Scientist: Our target is a minor tail protein, possibly just one domain of it, and our binder is a nanobody.

Target: MKPVKLGMYGKGRTSWIDFRDVITAFEPFETSGAFHGTPVPKGDGVYIHMGQMPTDERDNFRAVGPDITYVVYSYVTPIAWHVDGAGWFRTNAGHSNTTKKHMGKLCGIDFQG

Starting nanobody: EVQLVESGGGVVQPGGSLRLSCAASGFTFSNYFDYWYRQAAGIERELIATIYSDGSTSYVDSVKGRFTISRDNSENTMYLQMNSLRAEDTGLYYCARFDISGGGKAYWGQGTLVTVSS

A model of the two together, with the target as the first chain:
């Protein structure tokens, strides 16, 4: 229930290995900043706010909402997500430097496509 | 061009049956999840049935035992058999396809109207 506290920067910086292990175990995580992830009960994904996702990615995300089981966020925008039975997916949108750093912590995840 | 086209909607009396089709074209060999959604006037689109890439199915409680989703991969078509129709089943019915191998793209049809009235 309580999110795992992970670090983006400095001496408290968490390796991509630990981010991968927490995320693929479907454990909620938070950082001191805008980077966080949470499991989603199957069915609840239809209620997820899509933040600044581009229109085509919103259409993709909406269709599979019932099967979404985990979402990783940069600020309020989904940047990676798990679809039950299909695997891990990530945004292909261009982002701020901060969001690019968040995406960098996901390098250990086997994304589809 | 990738397309999903629904057909088979119409006007039917309560207790009646309809079979909806969703013809898919322009897709390559890949794994899909296929969905039927419906939308009644003034409310959000709701999921009603799913057929997964392994052929397993899932239904919301309001249609269990009355509706059956199926897919014929050789004809690139999925179906929704609707039996024991009720007035609350009235709405615009959409098919959607999620292409797992294509980076998670989803495609939506334009909808087919089902009206259940006496």
């Amino acid at each position: 229930m309580k999110p795992v506290k992970l670090g983006m920067y400095g001496k408290g910086r968490t390796s991509w290995i630990d981010f991968r292990d927490v995320i693929t175990a479907f454990e909620p995580f938070e950082t001191s900043g805008a980077f966080h992830g949470t499991p989603v009960p199957k069915g609840d994904g239809v209620y997820i706010h899509m933040g600044q996702m581009p229109t085509d990615e919103r259409d993709n995300f909406r269709a599979v909402g019932p099967d979404i089981t985990y979402v990783v966020y940069s600020y309020v925008t989904p940047i990676a997500w798990h679809v039950d039975g299909a695997g891990w997916f990530r945004t292909n949108a261009g982002h701020s430097n901060t969001t690019k750093k968040h995406m960098g912590k996901l390098c250990g995840i086997d994304f589809q496509g | 061009e990738v397309q999903l086209v629904e057909s088979g909607g119409g006007v039917v009396q309560p207790g009646g049956s309809l079979r909806l089709s969703c013809a898919a074209s322009g897709f390559t060999f890949s794994n899909y999840f296929d969905y039927w959604y419906r939308q009644a006037a003034g409310i959000e689109r709701e999921l009603i049935a799913t057929i997964y890439s392994d052929g397993s199915t899932s239904y919301v409680d309001s249609v269990k035992g009355r509706f059956t989703i199926s897919r014929d991969n050789s004809e690139n078509t999925m179906y929704l058999q609707m039996n024991s129709l009720r007035a609350e089943d009235t709405g615009l019915y959409y098919c959607a396809r999620f292409d797992i191998s294509g980076g998670g793209k989803a495609y939506w049809g334009q909808g087919t109207l089902v009206t259940v009235s006496s």

Where do they meet?

Colleague: The site spans a helical stretch of the target, including Asn60, Ala63, Val64, Pro66 and Asp67, and its hydrophobic strand residues Val83, Ala86 and Phe89. Numbering is sequential along each chain, not an antibody scheme. Every structure and outcome here is a computed prediction, not a laboratory measurement.

Scientist: Let's call the best design so far the reference and build each mutant on it. Does F98V with G104W leave the target bound more firmly?

Colleague: No, far less firmly, by prediction. In CDR3, Phe98 rests against target Val64, Val83 and Phe89, while Gly104 grazes target Asn60 and Phe89. The mutant has no reliable placement. Lost hydrophobic packing, crowding by tryptophan, or both could be responsible.

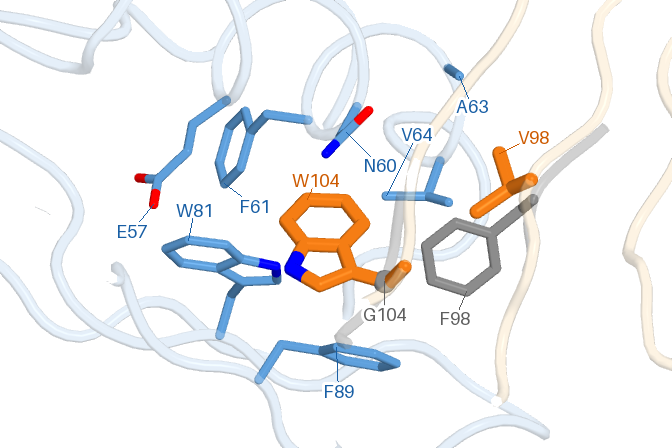
F98V and G104W near target Asn60, Val64 and Phe89, with old side chains gray, new ones orange and target residues blue. In every panel, a dashed line is a polar contact in that particular model; the text counts only contacts that most of the models share.

Scientist: How do S58R and G102N alter the interaction?

Colleague: The predicted interaction is enhanced, and this becomes the reference. Binder position 102 makes no steady contact before or after. In CDR2, Ser58 has no partner, whereas Arg58 sits near target Lys42. Both are positive, so the contacts don't explain the gain.

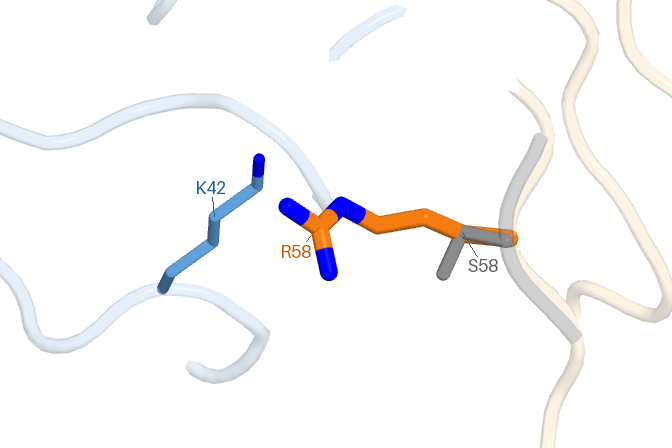
S58R beside target Lys42.

Scientist: Do Y32S and K105Q make this a better binder?

Colleague: Yes, they're predicted to, and both carry forward. In CDR3, Lys105 only brushes target Asn60, whereas the Gln105 amide hydrogen-bonds to it. CDR1 position 32 has no steady contact either way. The new bond might help, but neither mutation is tested alone.

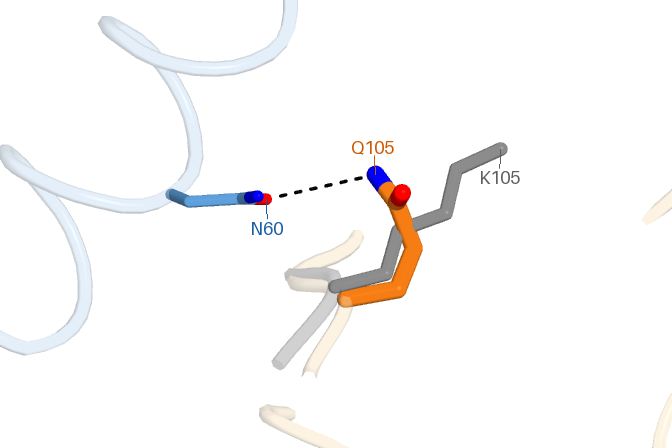
K105Q beside target Asn60.

Scientist: Evaluate I100T with A106D: better, worse or equivalent?

Colleague: Far worse in the model. In CDR3, Ile100 lies against target Ala86, and Ala106 nestles against target Asn60, hydrogen-bonding through its backbone. The mutant finds no convincing pose. Threonine offers less hydrophobic surface, and aspartate may bring unwelcome charge near target Asp59.

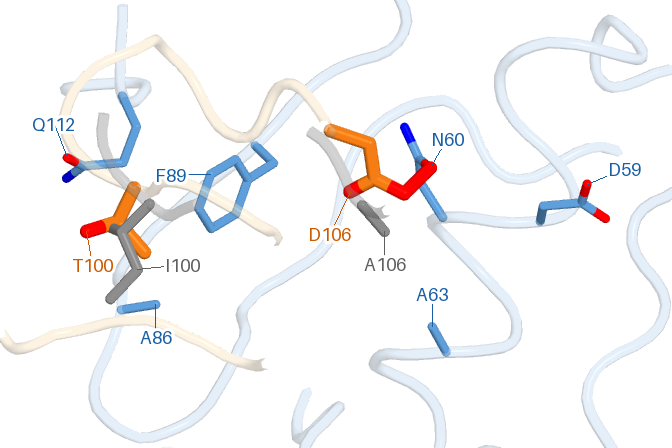
I100T and A106D with target Asp59, Asn60 and Ala86.

Scientist: Would F33M with G104L disrupt binding?

Colleague: Yes, predicted binding is badly disrupted. Phe33 in CDR1 covers target Val83, Gly85 and Ala86, but methionine leans on target Asp67 instead. Leucine at 104 gains packing against target Phe89 and Gln112, while binder Arg45 approaches the like-charged target Arg62. Uncovering the hydrophobic patch plausibly outweighs the added packing.

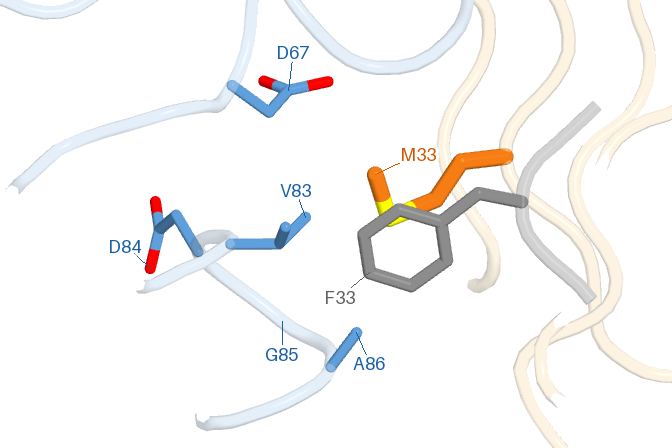
F33M with target Asp67, Val83, Gly85 and Ala86.

Scientist: I'm curious whether R58Y with I100F holds the target more firmly than the reference does.

Colleague: No, the computed hold is weaker. Binder Phe100 keeps isoleucine's contact with target Ala86 and adds Phe89. However, binder Arg58 rests against target Lys42 in the reference, and tyrosine finds no steady partner. That loss may matter, or the larger ring at 100 may fit poorly.

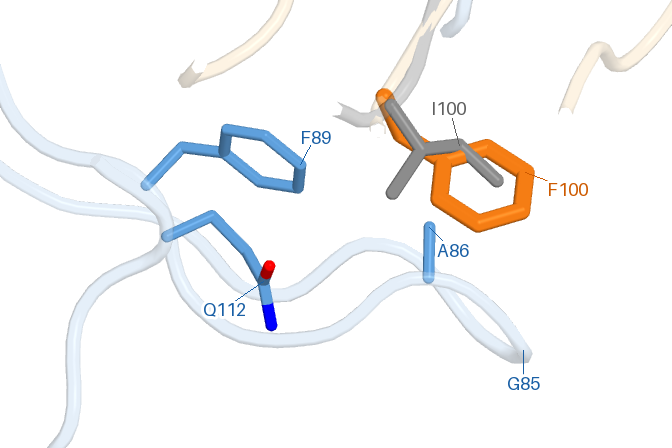
I100F with target Ala86 and Phe89.

Scientist: What do R58S and G103K do to the interaction?

Colleague: They diminish it, the model says. Binder Ser58 gives up the contact with target Lys42, and Lys103 in CDR3 loses glycine's light touch on target Phe89, Gln112 and Gly113. Either loss could contribute.

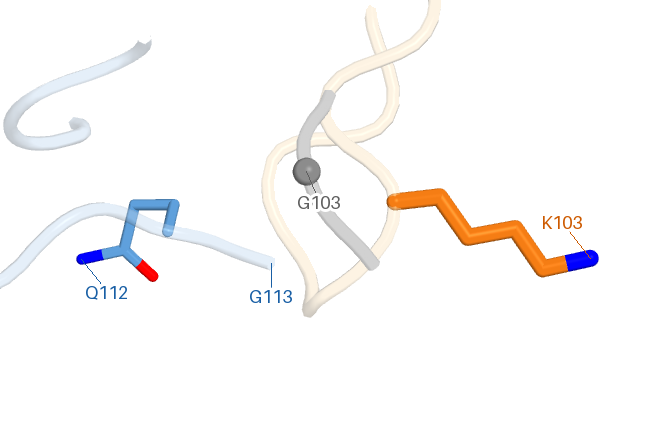
G103K near target Gln112 and Gly113.

Scientist: Is the binder better with Y52H and G103T?

Colleague: No, it's predicted to be worse. In CDR2, His52 retains tyrosine's hydrogen bond and packing with target Asp67, while Thr103 loses glycine's faint contacts. Those changes explain little, though a branched residue may restrict a loop that needs glycine's flexibility.

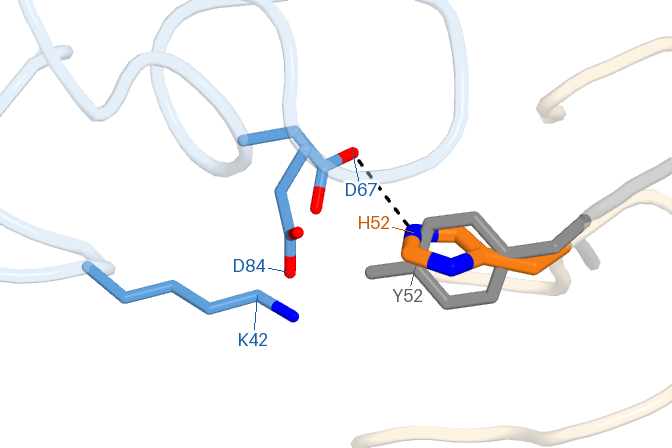
Y52H with target Lys42, Asp67 and Asp84.

Scientist: How does F33R with A96R rate: better, worse or equivalent?

Colleague: Far worse by prediction, with no dependable pose. Binder Phe33 covers the hydrophobic strand patch, and Ala96 in CDR3 just reaches target Ala63. Long, charged side chains probably suit neither place, since burying charge is costly.

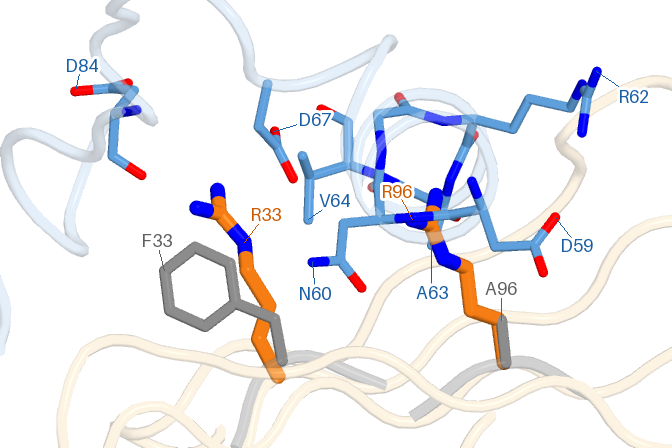
F33R and A96R, overlaid on the reference pose, near target Ala63, Val64, Asp67 and Asp84.

Scientist: Would N102T with G103H disturb binding?

Colleague: Yes, binding is expected to weaken. Binder Thr102 loses asparagine's slight contact with target Gly113. Binder His103 skims the same residues as glycine, plus target Asn92. Such marginal contacts offer no clear explanation.

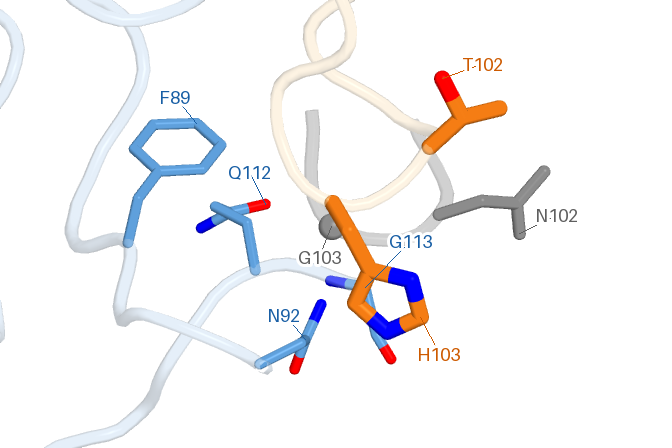
N102T and G103H with target Phe89, Asn92, Gln112 and Gly113.

Scientist: Is the target held more firmly with F33V and G103Q?

Colleague: No, much less firmly in the model. Binder Val33 only grazes target Gly85 and Ala86, and framework Tyr37 and Trp108 lose hydrogen bonds to the target helix backbone. Binder Gln103 gains a hydrogen bond to target Asn92 and packing against Gly113, but these and other new contacts apparently cannot compensate.

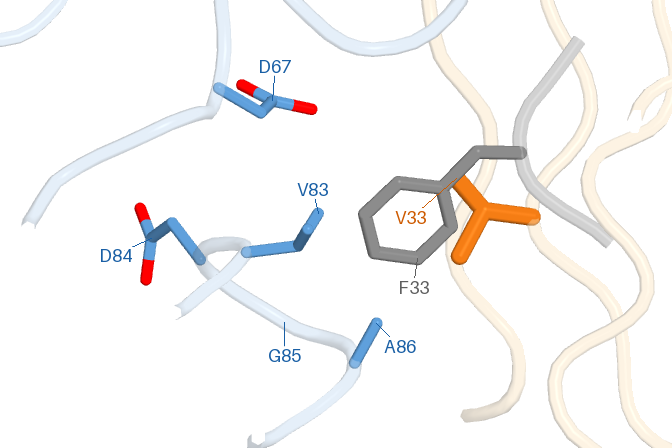
F33V with target Val83, Gly85 and Ala86.

Scientist: Tell me how T50N with Q105K changes the interaction.

Colleague: The modelled interaction is enhanced, making this the reference. CDR2 position 50 only brushes target Asp67, before and after. Restoring binder Lys105 trades the hydrogen bond to target Asn60 for light contact with Asp56 and Asn60, so that bond looks dispensable. Meanwhile, binder Tyr52 gains a hydrogen bond to target Lys42, and binder Arg58 settles against target Pro66, bonding to its backbone. A better-seated CDR2 may explain the gain.

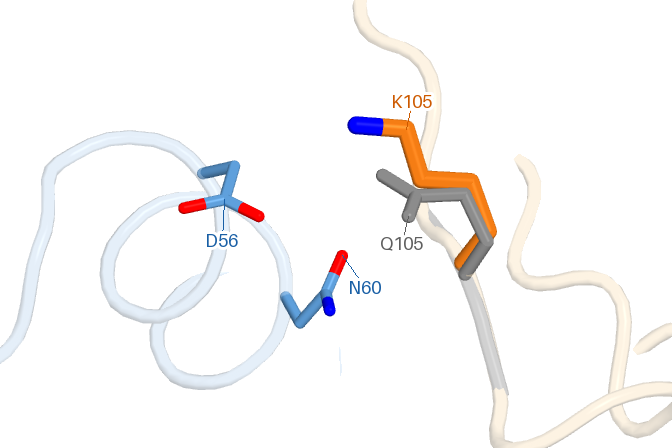
Q105K with target Asp56 and Asn60.

Scientist: Do F33Y and Y52L improve the binder?

Colleague: No, the prediction is worse. Binder Tyr33 still covers target Val83 and Ala86 and adds hydrogen bonds to the backbone there. But binder Leu52 cannot make tyrosine's hydrogen bonds to target Lys42 and Asp67, and hardly reaches the latter. That seems the likelier cost, though the mutations aren't separated.

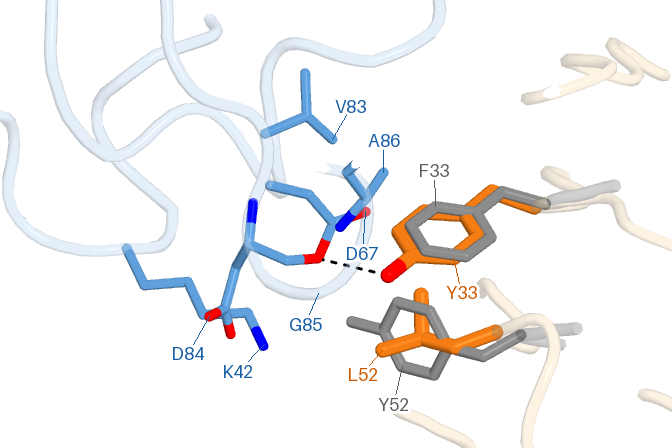
F33Y and Y52L with target Lys42, Asp67, Val83 and Ala86.

Scientist: Judge N50F with Y52H: better, worse or equivalent?

Colleague: Worse, as computed. Binder Phe50 gains packing against target Pro66, while binder Arg58 loses its hold on that proline and its salt bridge to target Asp67, suggesting the ring displaces it. Binder His52 still bonds to target Asp67, but not Lys42.

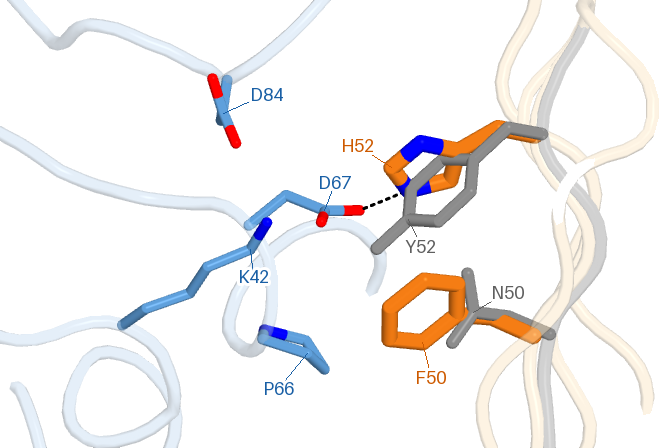
N50F and Y52H with target Lys42, Pro66 and Asp67.

Scientist: Would Y35R with R58F disrupt binding?

Colleague: Yes, severely in the prediction, leaving no trustworthy pose. Tyr35 in CDR1 lies against target Ala63 and Val64 and hydrogen-bonds to Asp67, while binder Arg58 engages target Pro66 and Asp67. Arginine probably replaces the ring's packing poorly, and phenylalanine cannot form a salt bridge.

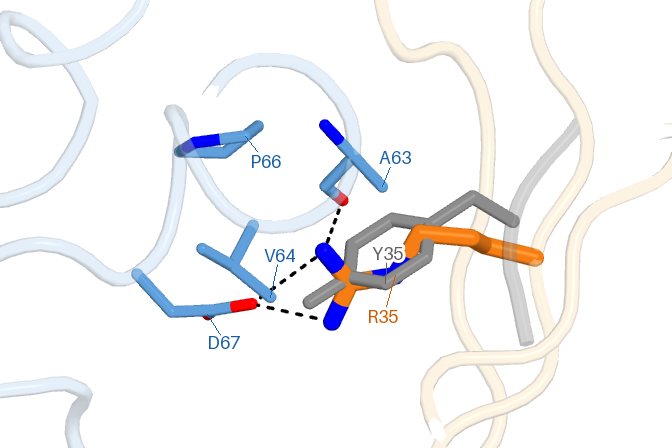
Y35R with target Ala63, Val64, Pro66 and Asp67.

Scientist: I wonder whether F33S with F98M binds the target more firmly than the reference does.

Colleague: No, less firmly, according to the model. Binder Ser33 leaves the strand patch and hydrogen-bonds to target Asp67. Binder Met98 keeps target Val64 but exchanges Phe89 for Asp67 and Val83. The pose shifts and binder Tyr52 loses its hydrogen bonds, suggesting that one or both rings help position the nanobody.

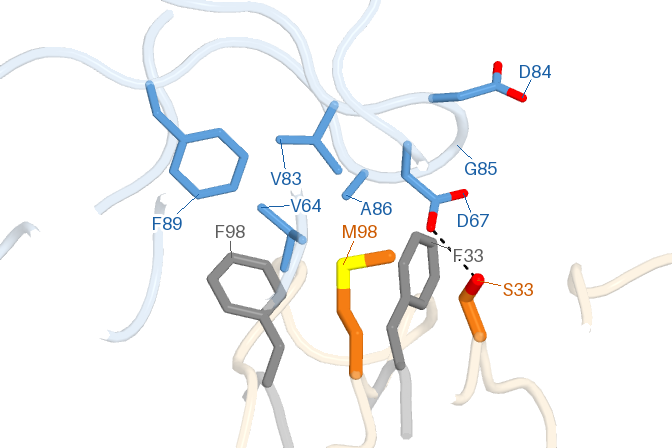
F33S and F98M with target Val64, Asp67, Val83 and Phe89.

Scientist: Which design is best overall?

Colleague: The one carrying Y32S, T50N, S58R and G102N, with position 105 back to lysine. It is predicted to be far better than the start, with a confidently modelled interface.

Its sequence: EVQLVESGGGVVQPGGSLRLSCAASGFTFSNSFDYWYRQAAGIERELIANIYSDGSTRYVDSVKGRFTISRDNSENTMYLQMNSLRAEDTGLYYCARFDISNGGKAYWGQGTLVTVSS

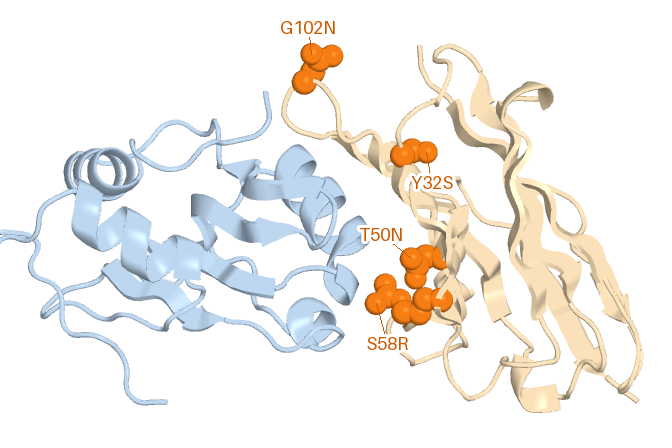
The final complex, with the target pale blue, the binder pale orange and side chains that differ from the start as orange spheres.

Scientist: So what does this target want from a binder?

Colleague: The predictions favor a hydrophobic core, although paired mutations leave individual contributions uncertain. Aromatic Phe33 and Phe98 and aliphatic Ile100 on the binder together cover target Val64, Val83, Ala86 and Phe89. Binder Tyr35, Tyr52 and Arg58 supply hydrogen-bond donors and positive charge around target Asp67. Framework Tyr37, Leu47 and Trp108, never varied here, line the target helix, and small binder Ala106 fits against target Asn60.

They also favor keeping the binder's glycines at 103 and 104. They disfavor losing the rings at 33 and 98, replacing Tyr52 or Arg58, and putting charge at 33, 35, 96 or 106. Extra contacts at the rim don't appear to repay losses in the core.